# Side-chain replacements in a minibinder against acyl-ACP--UDP-N-acetylglucosamine O-acyltransferase

The target is acyl-ACP--UDP-N-acetylglucosamine O-acyltransferase from Synergistota.

Target sequence: MGVCIHPTAIVSPKAQLGDNVKIGPFCIVDDKVVIGDNTELRAYVHIYDYSVIGSGCTIFDHTVIGGEPQDITFKNEESWVRIGNNIMCREYVTINRAVGEGKATTVGDNCFLMENVHLAHNVEIGHDCTIANKCGFSGHTKIGDYVVVGGMAGFHQFVHVGSYCMIGGLSKIVRDVPPFCLANGSPIKVYDINRVGLRRRGFDAEARKQIRQMYRTLYSPNLTIREGLAVLEKNFGSIPECRMILDFAAASTRGLSPRIDHDWGRKSAEEKDID

Starting binder sequence: MSLLERVKEKAEKLGYTDQANKVVKSLEEGNLNDALMNARSLSMYVMFDAMINQEIAKALSSGSDDDDDDDDDYDELLKLLDELIEIIKEAKNS

Backbone model:
Amino acid sequence: MGVCIHPTAIVSPKAQLGDNVKIGPFCIVDDKVVIGDNTELRAYVHIYDYSVIGSGCTIFDHTVIGGEPQDITFKNEESWVRIGNNIMCREYVTINRAVGEGKATTVGDNCFLMENVHLAHNVEIGHDCTIANKCGFSGHTKIGDYVVVGGMAGFHQFVHVGSYCMIGGLSKIVRDVPPFCLANGSPIKVYDINRVGLRRRGFDAEARKQIRQMYRTLYSPNLTIREGLAVLEKNFGSIPECRMILDFAAASTRGLSPRIDHDWGRKSAEEKDID
Amino acid sequence: MSLLERVKEKAEKLGYTDQANKVVKSLEEGNLNDALMNARSLSMYVMFDAMINQEIAKALSSGSDDDDDDDDDYDELLKLLDELIEIIKEAKNS
Repeated sequence: MGVCIHPTAIVSPKAQLGDNVKIGPFCIVDDKVVIGDNTELRAYVHIYDYSVIGSGCTIFDHTVIGGEPQDITFKNEESWVRIGNNIMCREYVTINRAVGEGKATTVGDNCFLMENVHLAHNVEIGHDCTIANKCGFSGHTKIGDYVVVGGMAGFHQFVHVGSYCMIGGLSKIVRDVPPFCLANGSPIKVYDINRVGLRRRGFDAEARKQIRQMYRTLYSPNLTIREGLAVLEKNFGSIPECRMILDFAAASTRGLSPRIDHDWGRKSAEEKDID
Repeated sequence: MSLLERVKEKAEKLGYTDQANKVVKSLEEGNLNDALMNARSLSMYVMFDAMINQEIAKALSSGSDDDDDDDDDYDELLKLLDELIEIIKEAKNS
């Protein structure tokens, strides 16, 4: 009921606005837009057609949601951006709608997207993620839940990052990063499990030790990735975290990122088990 | 000791005095969006410093992966900030 629209904003009467929505100066809200309760658009925000934004969000100046895909195969089909609840998008965030009829670019609940983050078409971001300044996500990239990404990281098309990962700033993510990992570098490499993130999320010492042993198995210097996955399933396959790793690897199309600290002369698991 | 005082004390111990002061000031002013932004930003800085510490510890362990049960100061501050962030979000949406 307390919808507040600044006189300079151009808001379609067809847009569906929740209670207590605030729309600041020089915003543009298109026809086929849904904005949930208590969401605020600051200034110079453009929400394009086919954008669904949840409740309790704060969208900062010059952010553009629902812009056309930059992929030349886009045929003006009905594709979407779907953004969850309690999202904070800082200034100059750009989120393109998807390529493909009925497909969506998605962001889960409780995410923090800092200044100048770009989500290309068909990007999927899980819930409770924090994406620092100037990160670029190429088309069809997917990150899980509880992921923290450092500033100016760049994601190659179709790359997946598993839940509970932490990605260092200035990283170039060219291969998939499996869940629970601390990864850094250009190109990206896995350093260890994300100890701090896992402790933060309630994984006790035994759980963290098991996950570390799972990754010690998977990244054994004497095994290919395929062999490592087979041993991993045999030894840990009944453990839910192991199922998450196995399911992630099965869905991987870019292949898993190599681990740091390999012996000289030994091939990384990625090099032995290429595509 | 209140949650905010615990956040401020732990943050100061770890060298985040200016960032903690921004969180406190925005809460005192009743600016919940700024408070949420400042608290989430502080949480991110703490996470990155903790990541660097883990990388250094990994490099020095010579293949040993020690991971004790006890939260260190960084772990504690992150958990306190998570509690504070939830309280701010609830207040913002009430």

All structures here are computed, and every verdict on binding is a prediction from a modelled interface, not a measurement.

## Trial 1: M51F/Q54E/E55K

With M51F/Q54E/E55K, the binder ranks level with the starting design, which remains the current lead. All three replacements lie in helix 3. Phe51 keeps methionine's packing against target Met166 and Leu182 but misses Gly168. Glu54 trades glutamine's hydrogen bonds around target Asp192 for salt bridges to Arg195 and Arg199, while Lys55 gives up a hydrogen bond to target Asn184. The gains and losses may cancel.

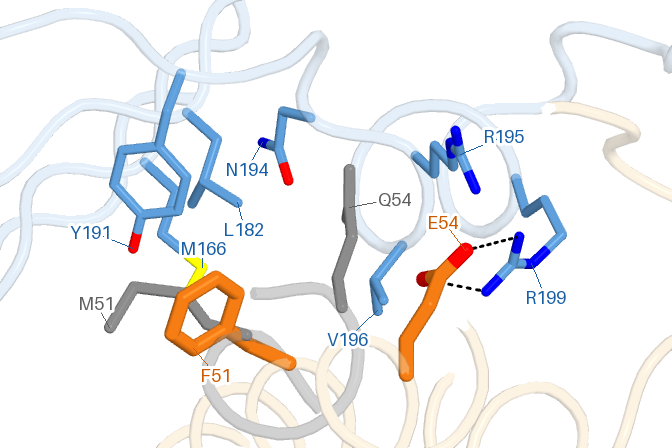
Q54E and M51F near target Met166, Leu182, Arg195 and Arg199, with old side chains gray, new ones orange and target residues blue. Only one of the repeated predictions is pictured each time, with dashes for its possible hydrogen bonds; the discussion ignores those that don't recur across predictions.

## Trial 2: M51F/L78W

M51F/L78W scores far below the current lead. Phe51 meets the same target residues as methionine did. In helix 4, Trp78 keeps leucine's contact with target Arg200 and adds Val196, while binder Gln54 loses its hydrogen bond to target Asp192. Since Phe51 was tolerated in trial 1, the bulky tryptophan is the likelier cause, though the contacts do not explain so large a drop.

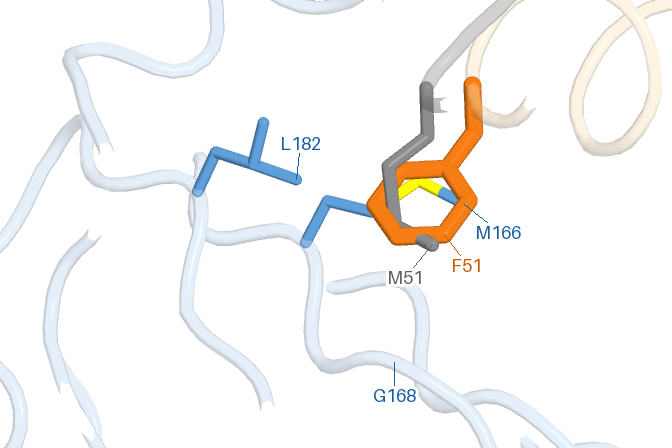
M51F beside target Met166, Gly168 and Leu182.

## Trial 3: R40L/F48M/L78M

The R40L/F48M/L78M variant ranks lower than the current lead. In helix 3, Leu40 lies against target Met88 and Phe112 but cannot make arginine's hydrogen bond to the Asn110 backbone. Met48 retains target Gly150 and Met166 while losing phenylalanine's contact with Val148 and Val149. Met78 moves from target Arg200 to Val196. Each replacement gives something up, and their costs cannot be separated.

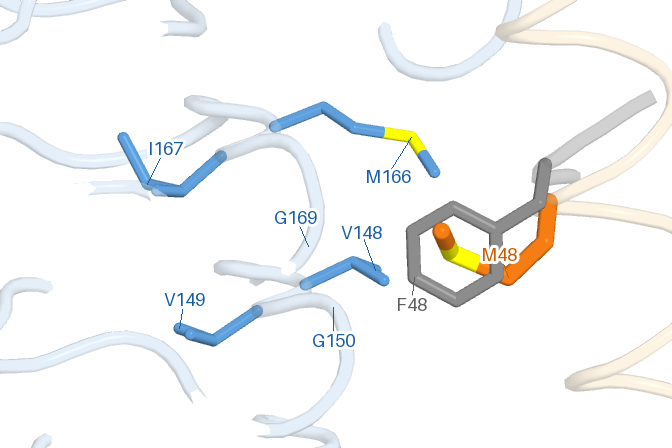
F48M with target Val148, Val149, Gly150 and Met166.

## Trial 4: R40W/S43Y/D75Y

R40W/S43Y/D75Y scores below the current lead. Trp40 keeps only the packing against target Phe112, and Tyr43 preserves serine's hydrogen bond to target Arg200. In helix 4, Tyr75 exchanges a salt bridge with target Arg199 for wider packing and hydrogen bonds to the Arg199 and Arg200 backbone. Meanwhile, binder Met51 leaves target Met166 and Gly168, suggesting that the added rings disturb the seating of helix 3.

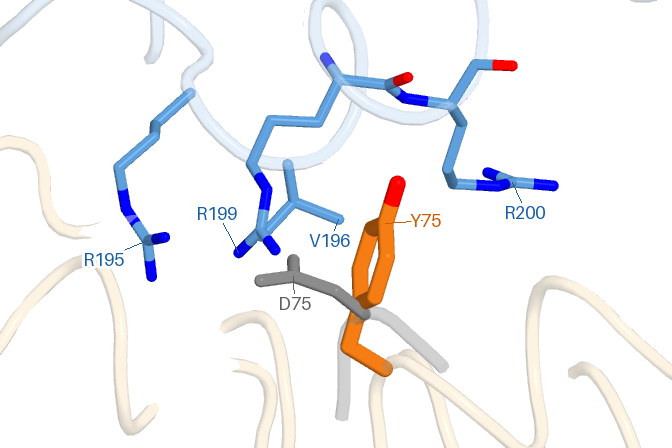
D75Y beside target Val196, Arg199 and Arg200.

## Trial 5: M47V/M51D/D82E

M47V/M51D/D82E ranks far lower than the current lead, and the binder shifts on the target. The short Val47 loses methionine's contacts with target Met166 and Val196. Asp51 abandons the nonpolar patch of target Met166, Gly168 and Leu182 to pair with Arg200. In helix 4, Glu82 pairs with target Arg201 instead of Arg200. A plausible reading is that the new salt bridges cannot repay the loss of both methionines' packing.

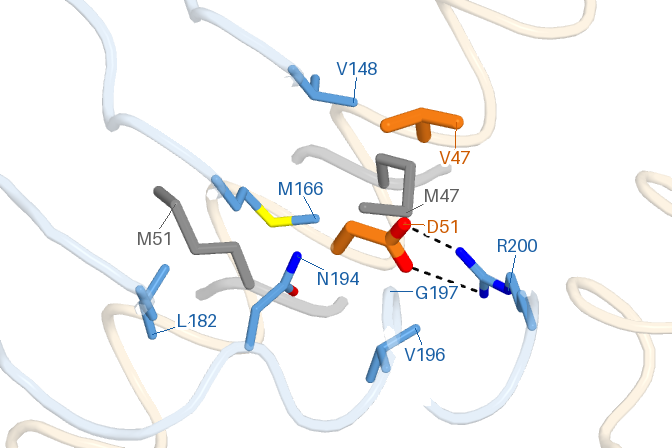
M51D and M47V among target Met166, Leu182, Val196 and Arg200.

## Trial 6: K58I/K89Q

K58I/K89Q scores above the starting design and becomes the current lead. In helix 3, Ile58 still rests against target Asp192 but removes a positive charge from beside target Arg259. In helix 4, Gln89 exchanges lysine's hydrogen bond to target Asn110 for bonds to Asn86 and the Gly56 backbone. Binder Lys92 and Asn93 also gain hydrogen bonds with target Asn38. Reduced repulsion, the new polar network or both could account for the gain.

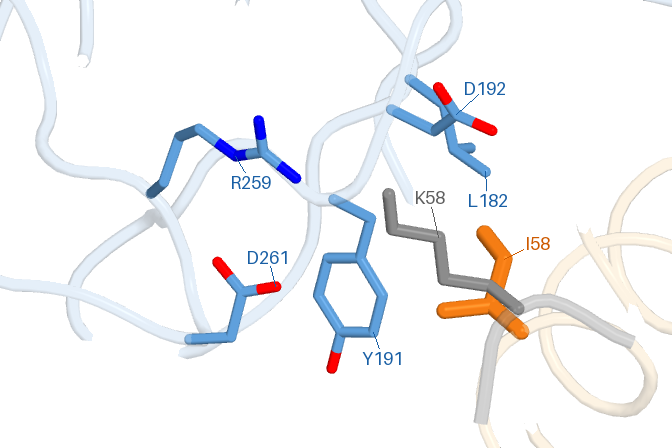
K58I near target Tyr191, Asp192 and Arg259.

## Trial 7: E55K/D68E/D82F

With E55K/D68E/D82F, the design scores far below the current lead. Lys55 swaps the hydrogen bond to target Asn184 for packing against Tyr191. In the binder's acidic loop, position 68 loses its backbone hydrogen bond to target Arg208. Phe82 leans on target Arg200 but forfeits aspartate's salt bridges to Arg200 and Arg201. Lys55 appeared in trial 1 without a net penalty, so the lost acid at 82 is a stronger suspect.

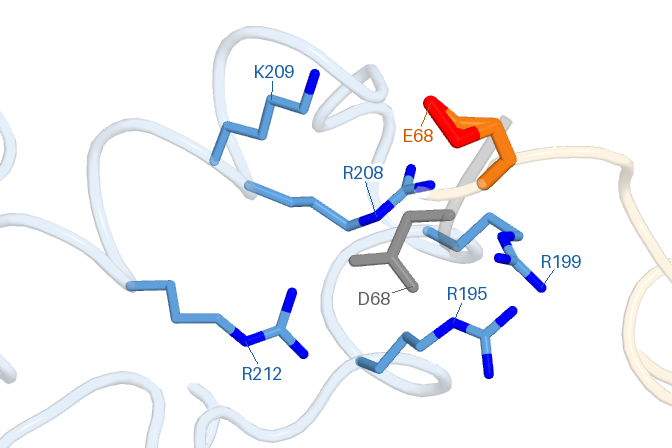
D68E near target Arg195, Arg199 and Arg208.

## Trial 8: N33V/E55L/D75V

N33V/E55L/D75V ranks higher and takes over as the current lead, retaining K58I/K89Q. In helix 3, Val33 gives up hydrogen bonds to target Glu40 and Thr58 and nestles against Thr58 and Phe60. Leu55 loses its predecessor's hydrogen bond but covers target Leu182, Asn184 and Tyr191. Val75 sheds the salt bridge to target Arg199, keeps packing against it and adds Val196. Modest hydrophobic side chains seem to suit these partly nonpolar surfaces, although no single replacement can be credited.

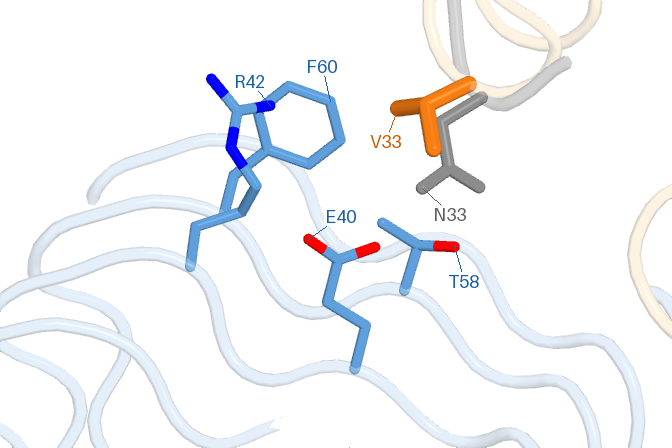
N33V beside target Glu40, Thr58 and Phe60.

## Trial 9: S43E/D82F

The S43E/D82F pair scores below the current lead. Glu43 turns serine's hydrogen bond with target Arg200 into a salt bridge. Phe82, however, only grazes target Arg200 and Arg201, where aspartate paired with both. Binder Met47 also loses target Val196 and Gly197. An acid at 43 apparently does not make up for removing the one at 82.

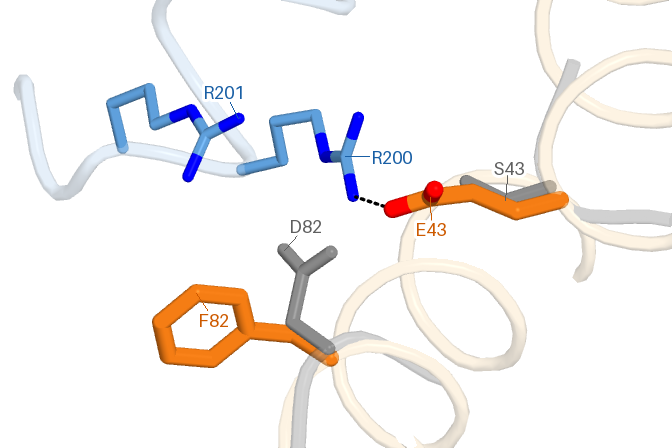
D82F and S43E beside target Arg200 and Arg201.

## Trial 10: V33S/M47D

V33S/M47D ranks about even with the current lead and is not kept. Ser33 loses valine's snug contact with target Thr58 and Phe60. Asp47 keeps target Met166, gives up methionine's wider packing and forms a salt bridge with Arg200. Binder Asp34 and Asp71 gain salt bridges to target Arg42 and Arg195, respectively. Charge pairing may offset the lost packing, so methionine is not the only workable residue at 47.

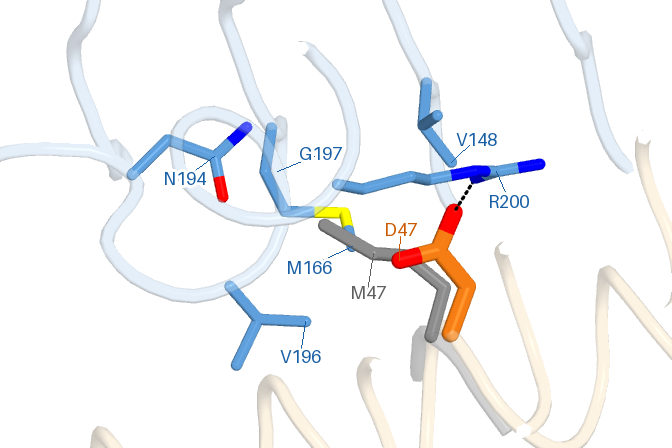
M47D among target Val148, Met166, Val196 and Arg200.

## Trial 11: R40Y/M47G/V75A

R40Y/M47G/V75A ranks lower than the current lead. Tyr40 contacts target Met88 and Phe112 but loses arginine's hydrogen bonds to the backbone of Asn86, Asn110 and Cys111. Ala75 keeps valine's partners with a smaller side chain. Gly47 removes methionine's packing and, unlike aspartate, offers no salt bridge in return. Glycine also tends to destabilize helices, which may add to the cost.

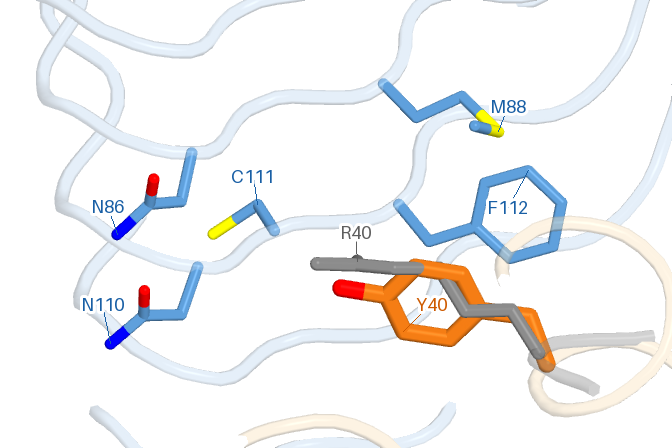
R40Y with target Asn86, Met88, Asn110 and Phe112.

## Trial 12: R40H/D66Q/D72Q

R40H/D66Q/D72Q scores on a par with the current lead, which stays in place. His40 keeps target Phe112 but none of arginine's hydrogen bonds, so their loss alone probably does not explain the earlier declines involving position 40. Loop position 66 has little target contact either way. In helix 4, Gln72 replaces a salt bridge to target Arg199 with a hydrogen bond, while binder Asp71 pairs with target Arg195, perhaps compensating.

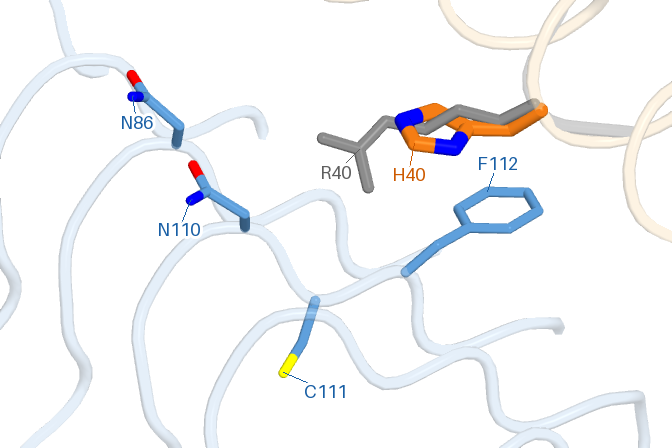
R40H near target Asn86, Asn110, Cys111 and Phe112.

## Trial 13: Q54Y/I58M/D82R

After Q54Y/I58M/D82R, the binder ranks lower than the current lead. Tyr54 keeps the hydrogen bond to target Asp192 but loses the one to the Ile193 backbone. Met58 makes no lasting contact, whereas isoleucine lay against target Tyr191 and Trp264. Arg82 bonds to the backbone of target Arg200, but sacrifices aspartate's salt bridges and puts a positive charge beside Arg201. That repulsion is one likely contributor.

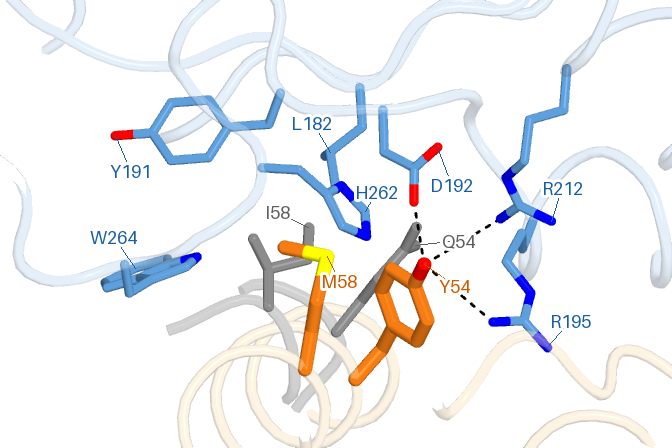
Q54Y and I58M near target Leu182, Tyr191, Asp192 and Trp264.

## Trial 14: S62T/D72E/L78I

The ranking is essentially unchanged by S62T/D72E/L78I, and the current lead stands. Loop position 62 has no stable target contact with either side chain. Glu72 preserves the salt bridge to target Arg199, and Ile78 preserves the packing against target Arg200. These conservative replacements do much the same jobs as the originals, which fits the flat result.

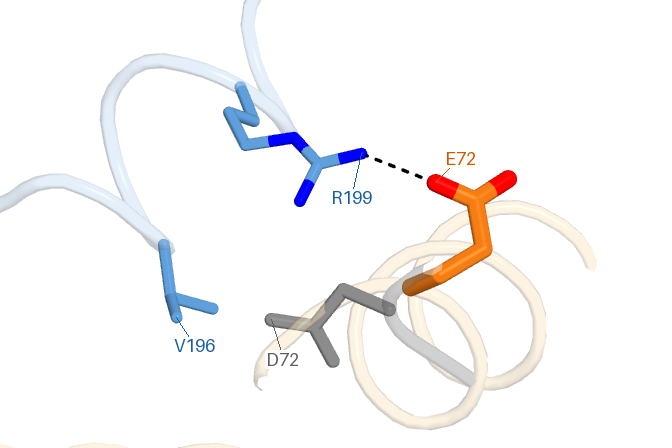
D72E beside target Val196 and Arg199.

## Trial 15: M44F/F48E/D65E

M44F/F48E/D65E scores above the current lead and is carried forward. In helix 3, Phe44 extends methionine's contact with target Thr130 and Val148 to Met114, Ala132 and Gly150, a largely nonpolar surface suited to a flat ring. Phe48 was by now only brushing the target, so Glu48 gives up little. In the loop, the longer Glu65 forms a salt bridge with target Arg216, which aspartate was scarcely reaching, and its backbone bonds to Arg212. Positions 44 and 65 offer the likeliest explanations, though neither is tested alone.

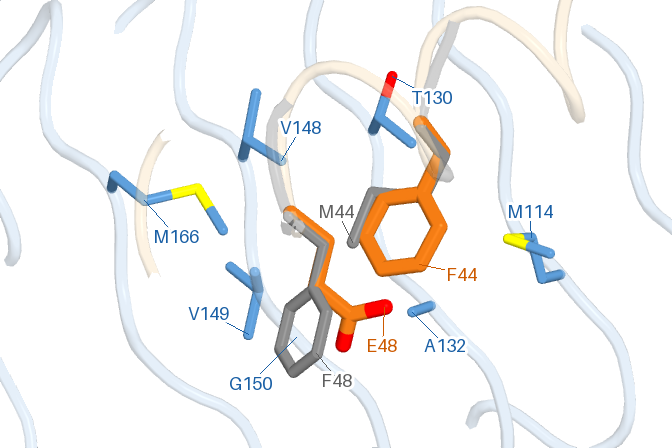
M44F and F48E with target Met114, Thr130, Ala132, Val148, Gly150 and Met166.

## What the target wants from a binder

The best design overall comes from trial 15 and carries N33V/M44F/F48E/E55L/K58I/D65E/D75V/K89Q. It ranks far higher than the start, with a confidently predicted interface.

Final binder sequence: MSLLERVKEKAEKLGYTDQANKVVKSLEEGNLVDALMNARSLSFYVMEDAMINQLIAIALSSGSEDDDDDDDDYVELLKLLDELIEIIQEAKNS

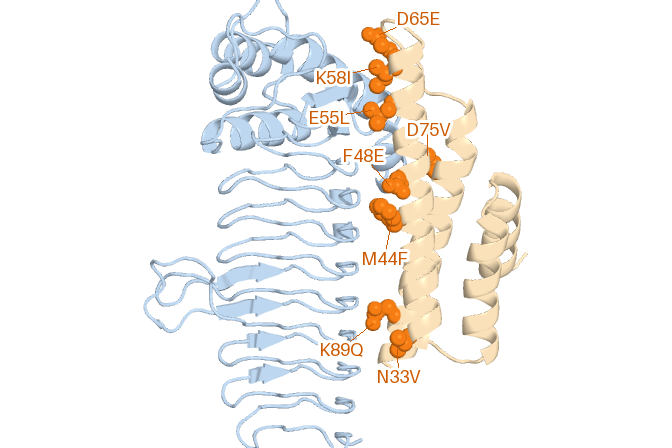
The whole final complex, with the target pale blue, the binder pale orange and side chains that differ from the start as orange spheres.

Because the replacements came in groups, advice on single positions is inference. The predictions favor a hydrophobic face along binder helix 3. Val33, Leu36 and Met37 cover the area around target Phe60 and Met88, and Phe44 spreads over the patch around Thr130. Binder Met47 and Met51 meet target Met166, while Leu55 and Ile58 meet Tyr191. In helix 4, moderately sized aliphatic residues at 75 and 78 suit target Val196 and the long stems of Arg199 and Arg200.

Around this packing, the predictions favor acids facing the target's arginines: binder Glu65 for Arg216, Asp67 for Arg208, Asp71 for Arg195, and Asp82 for Arg200 and Arg201. Every variant replacing Asp82 ranks lower, even the one with glutamate. Binder Gln54 and Gln89 supply hydrogen bonds near target Asp192 and Asn86, respectively, and position 40 does best with arginine or histidine against target Phe112.

The predictions argue against positive charges beside the target's arginines, large rings at binder positions 40, 43, 75 or 78, an acid at 51, and shrinking position 47 without a compensating interaction.